# Tuning a helical minibinder against a radical-activating enzyme protein

## The two partners

The target is a bacterial protein annotated as a radical-activating enzyme; the sequence shown may be one domain of it. The binder is an 85-residue minibinder.

Target sequence: MVPIPGLDFGVDIKLMKDIIEDVNKIYGLDHKQVNSMGDSVRERIYALAAIQGSQFIGKKISDAILKVVIRDVAKRVLAKQTKWFPILGQAISASVSYYFMKKIGDEHIAKCEKVVKELL

Starting binder sequence: NHMLKRMERRLERMKKEVARLQGLVIEAMEEVEEAKGEADEAAKRKKLQNLTKAATKALIDYMEFLAGYEILRRAFDFMRRLRNQ

This is the structural model for those sequences.
Amino acid sequence: MVPIPGLDFGVDIKLMKDIIEDVNKIYGLDHKQVNSMGDSVRERIYALAAIQGSQFIGKKISDAILKVVIRDVAKRVLAKQTKWFPILGQAISASVSYYFMKKIGDEHIAKCEKVVKELL
Amino acid sequence: NHMLKRMERRLERMKKEVARLQGLVIEAMEEVEEAKGEADEAAKRKKLQNLTKAATKALIDYMEFLAGYEILRRAFDFMRRLRNQ
């Protein structure tokens, strides 16, 4: 679990990594799938991923990469959360954990969708 | 999809475990109230504390897995719709 400053919860790193890897696989963009493509298609996917700012597309998901993305999302969420952070000062971490995981996953899906649409 | 069906079955099991633990917390709360001023009050409060921690963890685990399921379902739905065009 990675602690998030000002919150009583952490993100389950193992679960989040598994979800991101499965998302990549569903989109045809995991490490093995991308490396099995022709060189020009693979390079185009990496270029599109860079344009979208994705650190996950076409890669094995390491704990280090995931922790960087978690911290970046947490900073953006905390900067926006002055309105709800006092409300979430309760001990109920389940809703906050759900929200945070959904945020990370949905942002990754949006990037995957754009990459896939550009390839078609 | 077989993966989504397996996740749905696990979510159902996790939901039942949360409900079971929440029921045990309610029972433990009643035991503490009945034990006020008795020798076993401290033991009953410790049981309540332990069950509350277990129920909280089970709920967090359920909600995190639910988030994962929703993320993967969204990805599957997008790719299925794309192939039908």

The structures and outcomes below are all computed, not measured: they are a structural model's likely but unverified predictions.

## The site

The target offers two helical stretches and a short loop. One stretch runs from Leu15 to Tyr27 and supplies Ile19, Asp22, Val23 and Ile26. The other runs from Ala94 to Lys117 and supplies Tyr98, Lys102, Asp106, Ile109 and Glu113. The loop holds Gly10, Val11 and Asp12. The surface is therefore a greasy strip edged with charges.

The binder meets it almost entirely with its second helix. Leu59, Ile60 and Met63 sit near the target's Ala94, and Leu66, Ala67 and Glu70 near its Tyr98. Ile71, Leu72 and Ala75 cover the target's isoleucines, while Phe78, Met79 and Leu82 reach toward its Tyr27 and Lys117. Each step below changes a few binder residues in the running best, the best design so far, and compares the result with it.

## The middle of the helix and its Tyr27 end

Step 1 combines Met3Asp, Ile71Tyr and Ala75Phe. Met3, on the first helix, only grazes the target's Asp22 and Ile26. Ile71 packs against the target's Ile19, Lys102, Gly105 and Ile109, and Ala75 against its Ile26 and Tyr27. The trio comes out far behind in the prediction, and the starting design remains the running best. The model finds no placement it trusts, so there are no new contacts to read. Two bulky aromatic rings may be too large for this close-packed stretch.

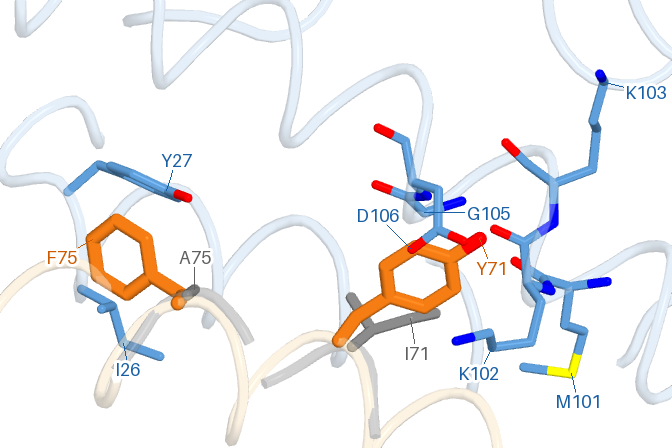
Ile71Tyr and Ala75Phe laid onto the earlier design's pose, with the old side chains gray, the new ones orange and the target's Ile26, Tyr27, Met101, Lys102, Lys103, Gly105 and Asp106 blue. Throughout, dashed lines are the polar contacts of just the one model drawn; some don't hold up in repeat predictions, and the text doesn't count them.

Step 2 combines Leu59Phe, Met63Glu and Phe78Gln. Leu59 packs on the target's Ala94, Met63 on its Ala94 and Tyr98, and Phe78 on its Tyr27, Glu113 and Lys117. This set is predicted to destabilize the complex severely, and it is dropped. Again no reliable pose emerges. A likely contributor is Glu63, which would put a charge where a greasy side chain had met alanine and tyrosine.

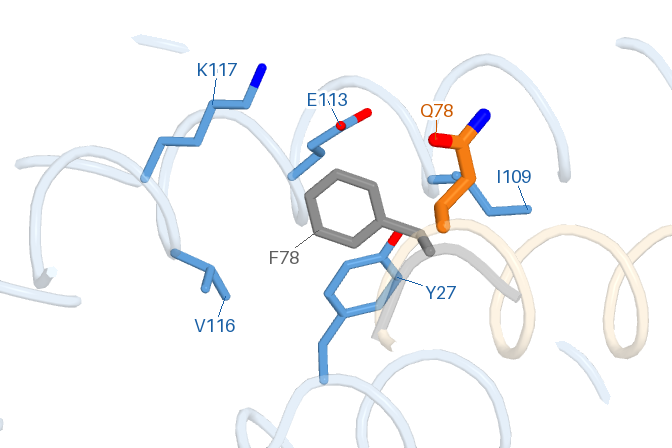
Phe78Gln beside the target's Tyr27, Ile109, Glu113, Val116 and Lys117.

Step 3 combines Met63Val, Leu66Arg and Phe78Asn. Met63 and Phe78 have the contacts just described, and Leu66 packs on the target's Tyr98. The variant is predicted to bind more weakly, so the running best is unchanged. Val63 keeps both of Met63's contacts, Asn78 hydrogen-bonds to the target's Tyr27, and Leu82 shifts from the target's Leu120 to its Lys117. Arg66 holds no steady contact, and swapping a greasy residue for a charged one there may be part of the cost.

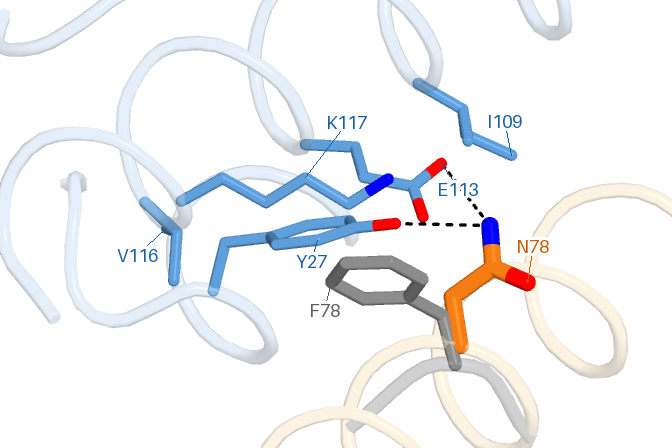
Phe78Asn beside the target's Tyr27, Ile109, Glu113, Val116 and Lys117.

## The charged edge and the greasy strip

Step 4 combines Ala67Gly and Arg74His. Ala67 packs on the target's Tyr98 and Lys102. Arg74 forms a salt bridge with the target's Asp106 and packs on its Ile109. The pair comes out behind in the prediction and is not kept. Gly67 only brushes the target, while His74 still packs on Ile109 and hydrogen-bonds to the target's Glu113. The salt bridge to Asp106 is gone, which may matter more than the new bond.

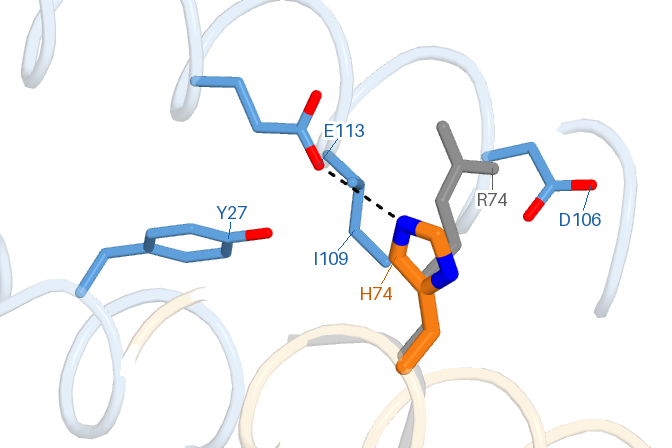
Arg74His beside the target's Tyr27, Asp106, Ile109 and Glu113.

Step 5 combines Leu72Asp and Leu82Trp. Leu72 nestles among the target's Ile19, Asp22, Val23 and Ile26, and Leu82 touches its Leu120. The outcome is predicted to be heavily damaging, and the running best stands. The model cannot settle on a pose. Asp72 would bring a negative charge to a mostly greasy patch that already contains the target's Asp22, a plausible source of trouble.

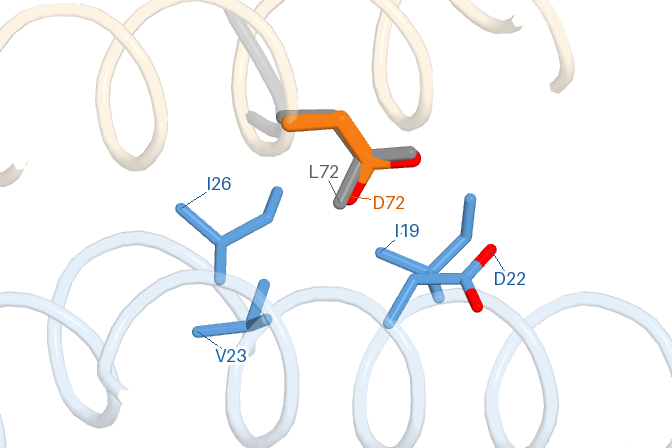
Leu72Asp laid onto the earlier design's pose, beside the target's Ile19, Asp22, Val23 and Ile26.

Step 6 combines Glu70Gln and Met79Asp. Glu70 does double duty, with a hydrogen bond to the target's Tyr98 and a salt bridge with its Lys102. Met79 packs on the target's Ile26 and Tyr27. The variant is predicted to bind far more weakly and is set aside, with no dependable pose. Gln70 is close to Glu70 in size but has no charge to offer Lys102, and Asp79 puts a charge against greasy neighbors; the two effects cannot be separated here.

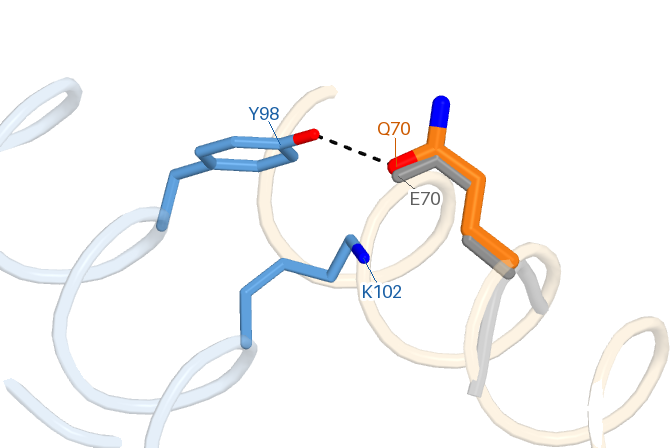
Glu70Gln beside the target's Tyr98 and Lys102.

## The Tyr27 end and the Asp12 loop

Step 7 combines Leu59Ile and Phe78Trp, at two positions already met: Leu59 packs on the target's Ala94, and Phe78 on its Tyr27, Glu113 and Lys117. The pair comes out behind in the prediction, so neither change is carried forward. Trp78 actually gains, adding the target's Val116 to its contacts and a hydrogen bond to Glu113. Ile59 merely grazes Ala94, and Ile60 loses its contact with the target's Ser93. That thinner packing near Ala94 may outweigh the gain.

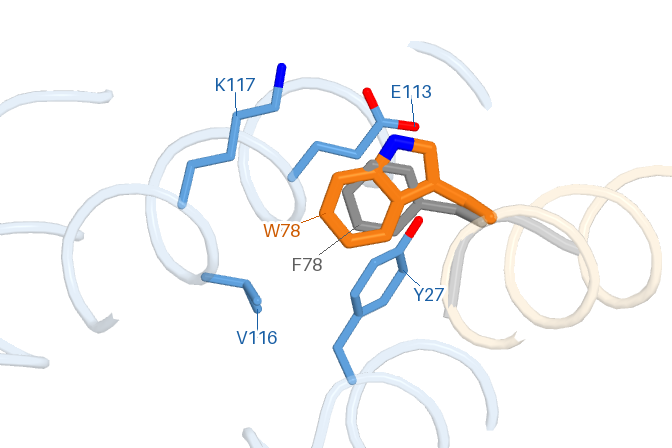
Phe78Trp beside the target's Tyr27, Glu113, Val116 and Lys117.

Step 8 pairs the same Phe78Trp with Glu64Lys. Glu64 packs on the target's Ser97 and Met101 but lies close to its Asp12, a like charge. This pair is predicted to be tolerated, about level with the running best, which is kept. Lys64 forms a salt bridge with Asp12, and Trp78 again reaches Val116. Reversing the charge at 64 plausibly relieves a repulsion, though the pair as a whole brings no predicted advantage.

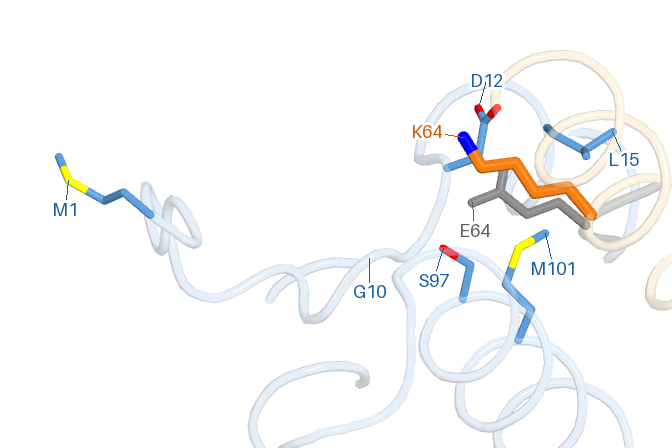
Glu64Lys beside the target's Met1, Gly10, Asp12, Leu15, Ser97 and Met101.

Step 9 combines Ile60Met and Arg74Ala. Ile60 packs on the target's Ser93 and Ala94; Arg74 has its salt bridge with the target's Asp106 and its packing on Ile109. The pair is predicted to destabilize the complex strongly, and it goes no further. No trustworthy pose is left to inspect. Ala74 cannot pair with Asp106, which probably contributes.

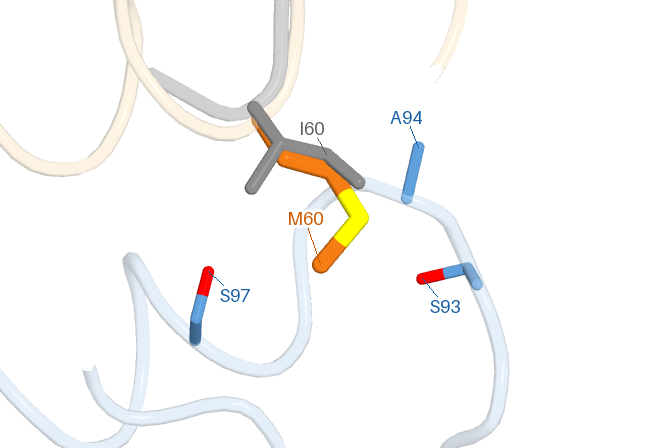
Ile60Met beside the target's Ser93, Ala94 and Ser97.

Step 10 combines Arg74Glu and Ala75Asp. Arg74 has the same two partners, and Ala75 packs on the target's Ile26 and Tyr27. The variant is predicted to bind more weakly, leaving the running best in place. The binder now sits in a different pose, and neither new residue keeps a steady contact. Glu74 would face Asp106 with a like charge, which could help push the binder out of its earlier position.

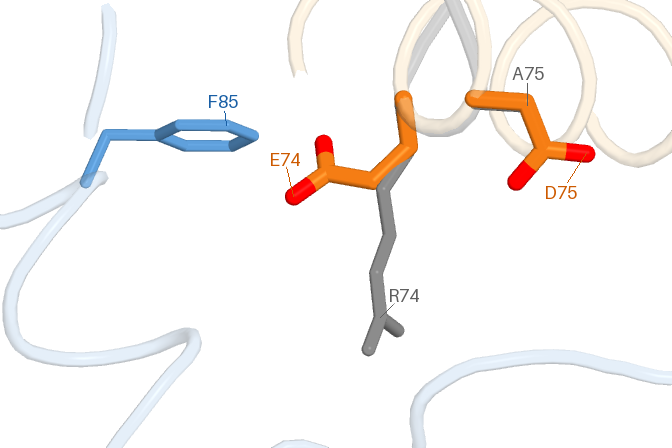
Arg74Glu and Ala75Asp, with the earlier binder laid onto the new pose and the target's Phe85 drawn.

Step 11 combines Glu64Arg, Gly68Ala and Phe78Asn. Glu64 has its uneasy place near the target's Asp12, Gly68 barely reaches the target's Ile19, and Phe78 packs on the target's Tyr27, Glu113 and Lys117. The trio comes out ahead in the prediction, and all three substitutions enter the running best. Arg64 hydrogen-bonds to the backbone of the target's Gly10 and packs on its Asp12 and Met101. Ala68 packs on the target's Leu15 and Ile19, and Asn78 hydrogen-bonds to its Tyr27. The positive charge now near Asp12 is a likely help, but the step does not separate the three.

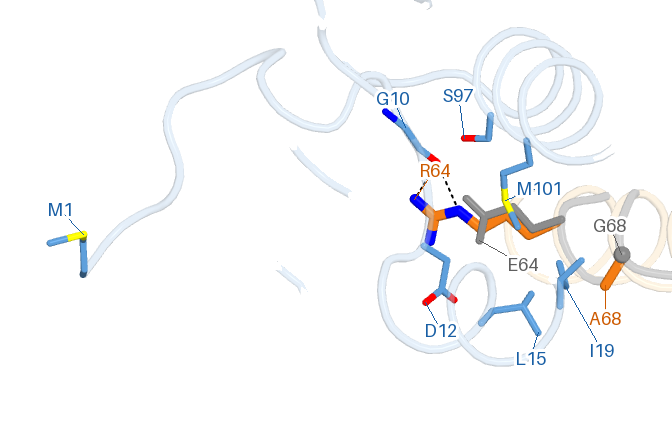
Glu64Arg and Gly68Ala beside the target's Met1, Gly10, Asp12, Leu15, Ile19, Ser97 and Met101.

## From Ala94 across to Asp22 and Lys102

Step 12 combines Leu59Tyr, Phe65Met and Leu72Asn. Leu59 packs on the target's Ala94, Phe65 just reaches its Leu15, and Leu72 now packs on its Asp22. The set is predicted to be very damaging and is discarded. Yet the new contacts look respectable: Tyr59 stays on Ala94, Met65 packs on Leu15, and Asn72 hydrogen-bonds to Asp22 and packs on the target's Ile26. These contacts do not explain the size of the loss.

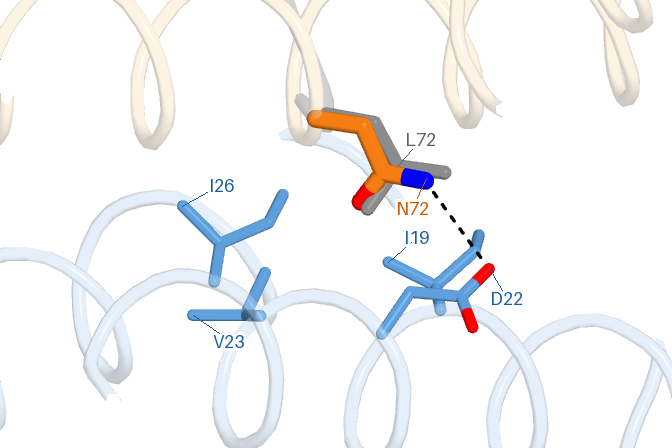
Leu72Asn beside the target's Ile19, Asp22, Val23 and Ile26.

Step 13 combines Arg64Gly, Leu66Asn and Arg74Ser. Arg64 holds the target's Gly10 backbone, Asp12 and Met101; Leu66 packs on its Tyr98; Arg74 pairs with its Asp106. The variant comes out far behind in the prediction, and the running best is retained. The model reaches no firm pose. Two positive charges that sit near target aspartates vanish together, a reasonable suspect, though Asn66 may add to the harm.

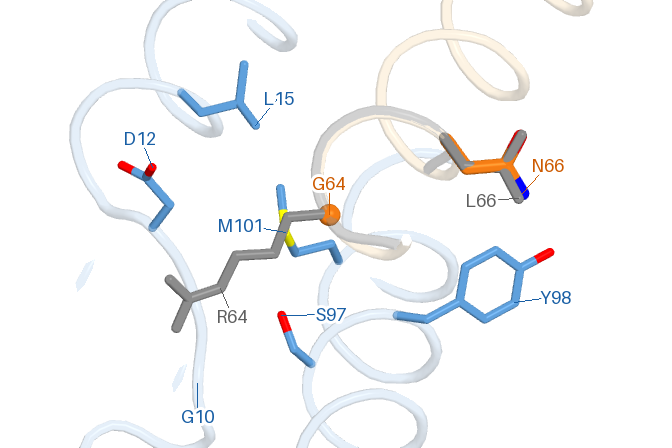
Arg64Gly and Leu66Asn beside the target's Gly10, Asp12, Leu15, Ser97, Tyr98 and Met101.

Step 14 combines Ile71Gln and Asn78Phe. Ile71 packs on the target's Ile19, Lys102, Gly105 and Ile109, and Asn78 hydrogen-bonds to its Tyr27. The pair is predicted to bind much more weakly, so both changes are dropped. Once more the pose is too uncertain to read. Gln71 would set a polar group between two target isoleucines, a likely penalty.

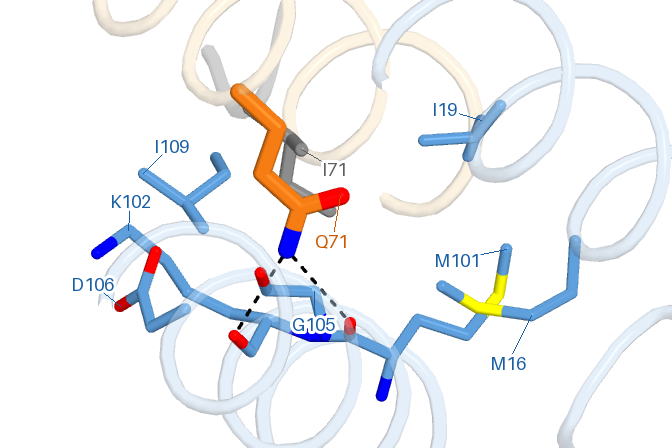
Ile71Gln beside the target's Met16, Ile19, Met101, Lys102, Gly105, Asp106 and Ile109.

Step 15 combines Leu59Val, Glu70Tyr and Ala75Ser. Leu59 packs on the target's Ala94. Glu70 bonds to the target's Tyr98 and pairs with its Lys102, and Ala75 packs on its Val23, Ile26, Tyr27 and Ile109. The trio is predicted to destabilize the complex, and the running best holds. Val59 hardly touches Ala94, Tyr70 keeps only the packing on Tyr98, and Ser75 keeps only Ile26. Losing the charge that pairs with Lys102 is one probable cost among several.

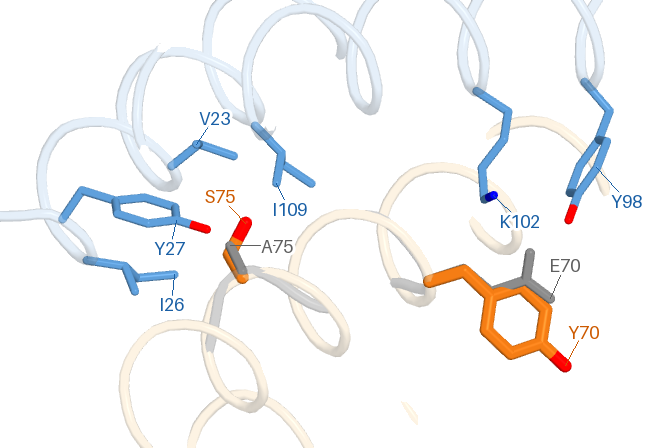
Ala75Ser and Glu70Tyr beside the target's Val23, Ile26, Tyr27, Tyr98, Lys102 and Ile109.

## Around Ala94 and the Asp12 loop

Step 16 combines Gln49Glu and Ile60Leu. Gln49 has no steady contact with the target, and Ile60 packs on its Ala94. The pair is predicted to be advantageous, and both substitutions join the running best. Glu49 still touches nothing on the target, Leu60 packs on Ala94 just as Ile60 does, and Leu82 loses its contact with the target's Val116. The contacts do not account for the gain.

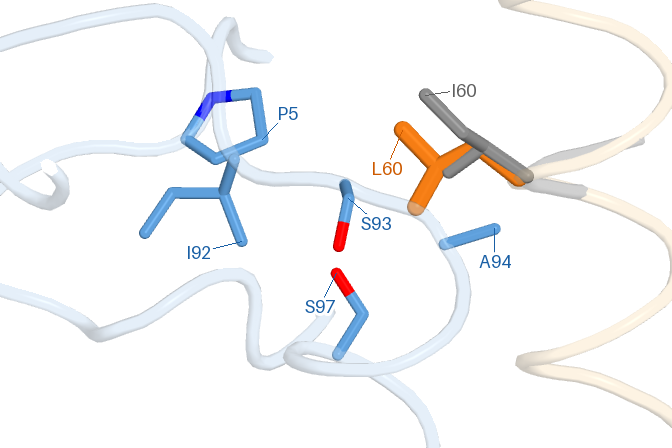
Ile60Leu beside the target's Pro5, Ile92, Ser93, Ala94 and Ser97.

Step 17 combines Met29Tyr, Arg64Asn and Asn78Phe. Met29, on the first helix, has no steady target contact. Arg64 has its place by the target's Gly10, Asp12 and Met101, and Asn78 hydrogen-bonds to its Tyr27 and Glu113. The variant comes out behind in the prediction and is not adopted. On paper it gains contacts: Asn64 hydrogen-bonds to Ser97 and to the backbone of Gly10 and Asp12, all on the target, and Phe78 packs on the target's Tyr27, Glu113 and Lys117. What Asn64 lacks is a positive charge near Asp12, which may be part of the answer.

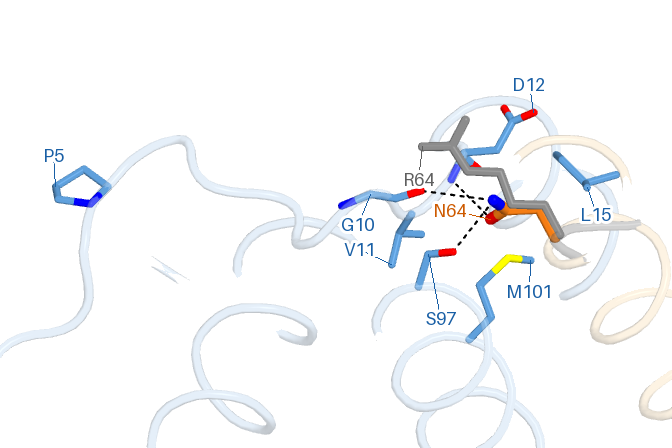
Arg64Asn beside the target's Pro5, Gly10, Val11, Asp12, Leu15, Ser97 and Met101.

Step 18 combines Lys57Arg and Ala75His. Lys57 has no steady target contact, while Ala75 packs on the target's Val23, Ile26 and Ile109. The pair is predicted to be severely damaging, and the running best stays put. No convincing pose appears. His75 is larger and more polar than alanine, a poor match for three greasy neighbors, and a likelier culprit than a lysine-to-arginine change that keeps its charge.

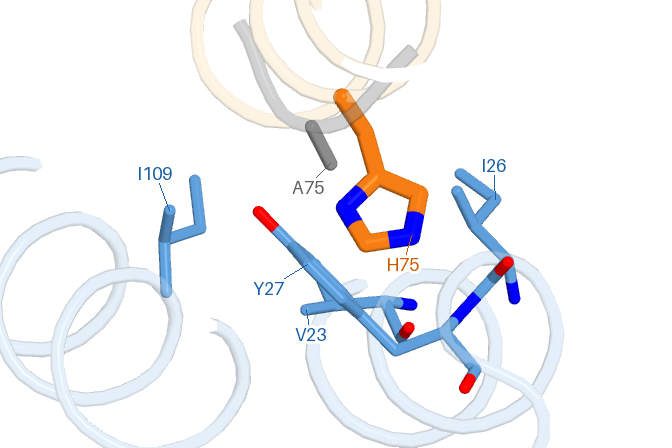
Ala75His laid onto the earlier design's pose, beside the target's Val23, Ile26, Tyr27 and Ile109.

Step 19 combines Leu59Asn and Phe65Tyr. Leu59 packs on the target's Ala94, and Phe65 barely reaches its Leu15. The variant is predicted to bind more tightly, and both substitutions are carried forward. Asn59 only skims Ala94, and Tyr65 touches Leu15 as lightly as Phe65 does. Nothing in these contacts explains the improvement.

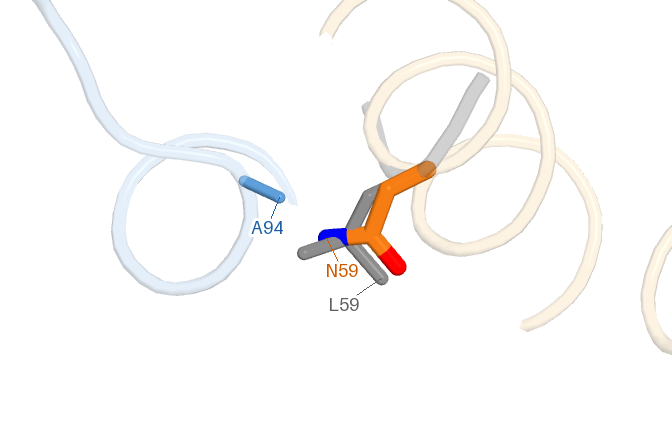
Leu59Asn beside the target's Ala94.

## The whole complex

The overall best is the design from step 19. It differs from the start by Gln49Glu, Leu59Asn, Ile60Leu, Glu64Arg, Phe65Tyr, Gly68Ala and Phe78Asn, and is predicted to bind far more tightly than the starting design.

Final binder sequence: NHMLKRMERRLERMKKEVARLQGLVIEAMEEVEEAKGEADEAAKRKKLENLTKAATKANLDYMRYLAAYEILRRAFDNMRRLRNQ

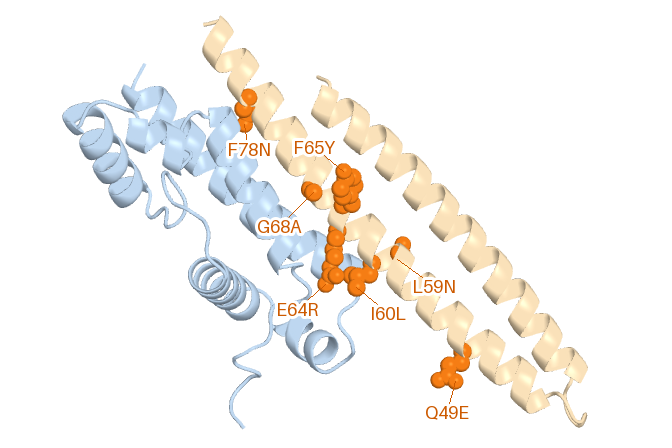
The whole final complex, with the target pale blue, the binder pale orange and the side chains that differ from the start shown as orange spheres.

## What this target wants from a binder

The predictions favor a greasy, closely fitted center on the binder's second helix. Ile71, Leu72 and Ala75 face the target's Ile19, Val23, Ile26 and Ile109, and every set that alters one of them comes out behind. At 75, larger or more polar residues all appear in losing sets, so a small, nonpolar side chain looks safest. Leu66 and Met63, near the target's Tyr98, and Met79, near its Ile26 and Tyr27, also seem best left greasy, though each was changed only alongside other residues.

Charges should answer the target's own. The predictions favor Arg74 opposite Asp106, since histidine, alanine, glutamate and serine all sit in losing sets. They favor Glu70 opposite Lys102, where neither glutamine nor tyrosine does well in company. Near Asp12, a positive residue at 64 looks preferable to glutamate: arginine belongs to a set that gains, and lysine to one that holds level.

Other positions are more forgiving or less clear. Alanine at 68 is part of a gaining set and adds contacts with Leu15 and Ile19. Position 78 gives mixed results with phenylalanine, tryptophan and asparagine, so its partners matter. Asparagine at 59, leucine at 60 and tyrosine at 65 accompany gains that the contacts leave unexplained. What to avoid is plainer: acidic residues facing Asp22 or Asp106, polar residues in the isoleucine strip, and bulk where alanine fits. Because nearly every lesson comes from combined changes, each is a predicted preference, best tested one substitution at a time.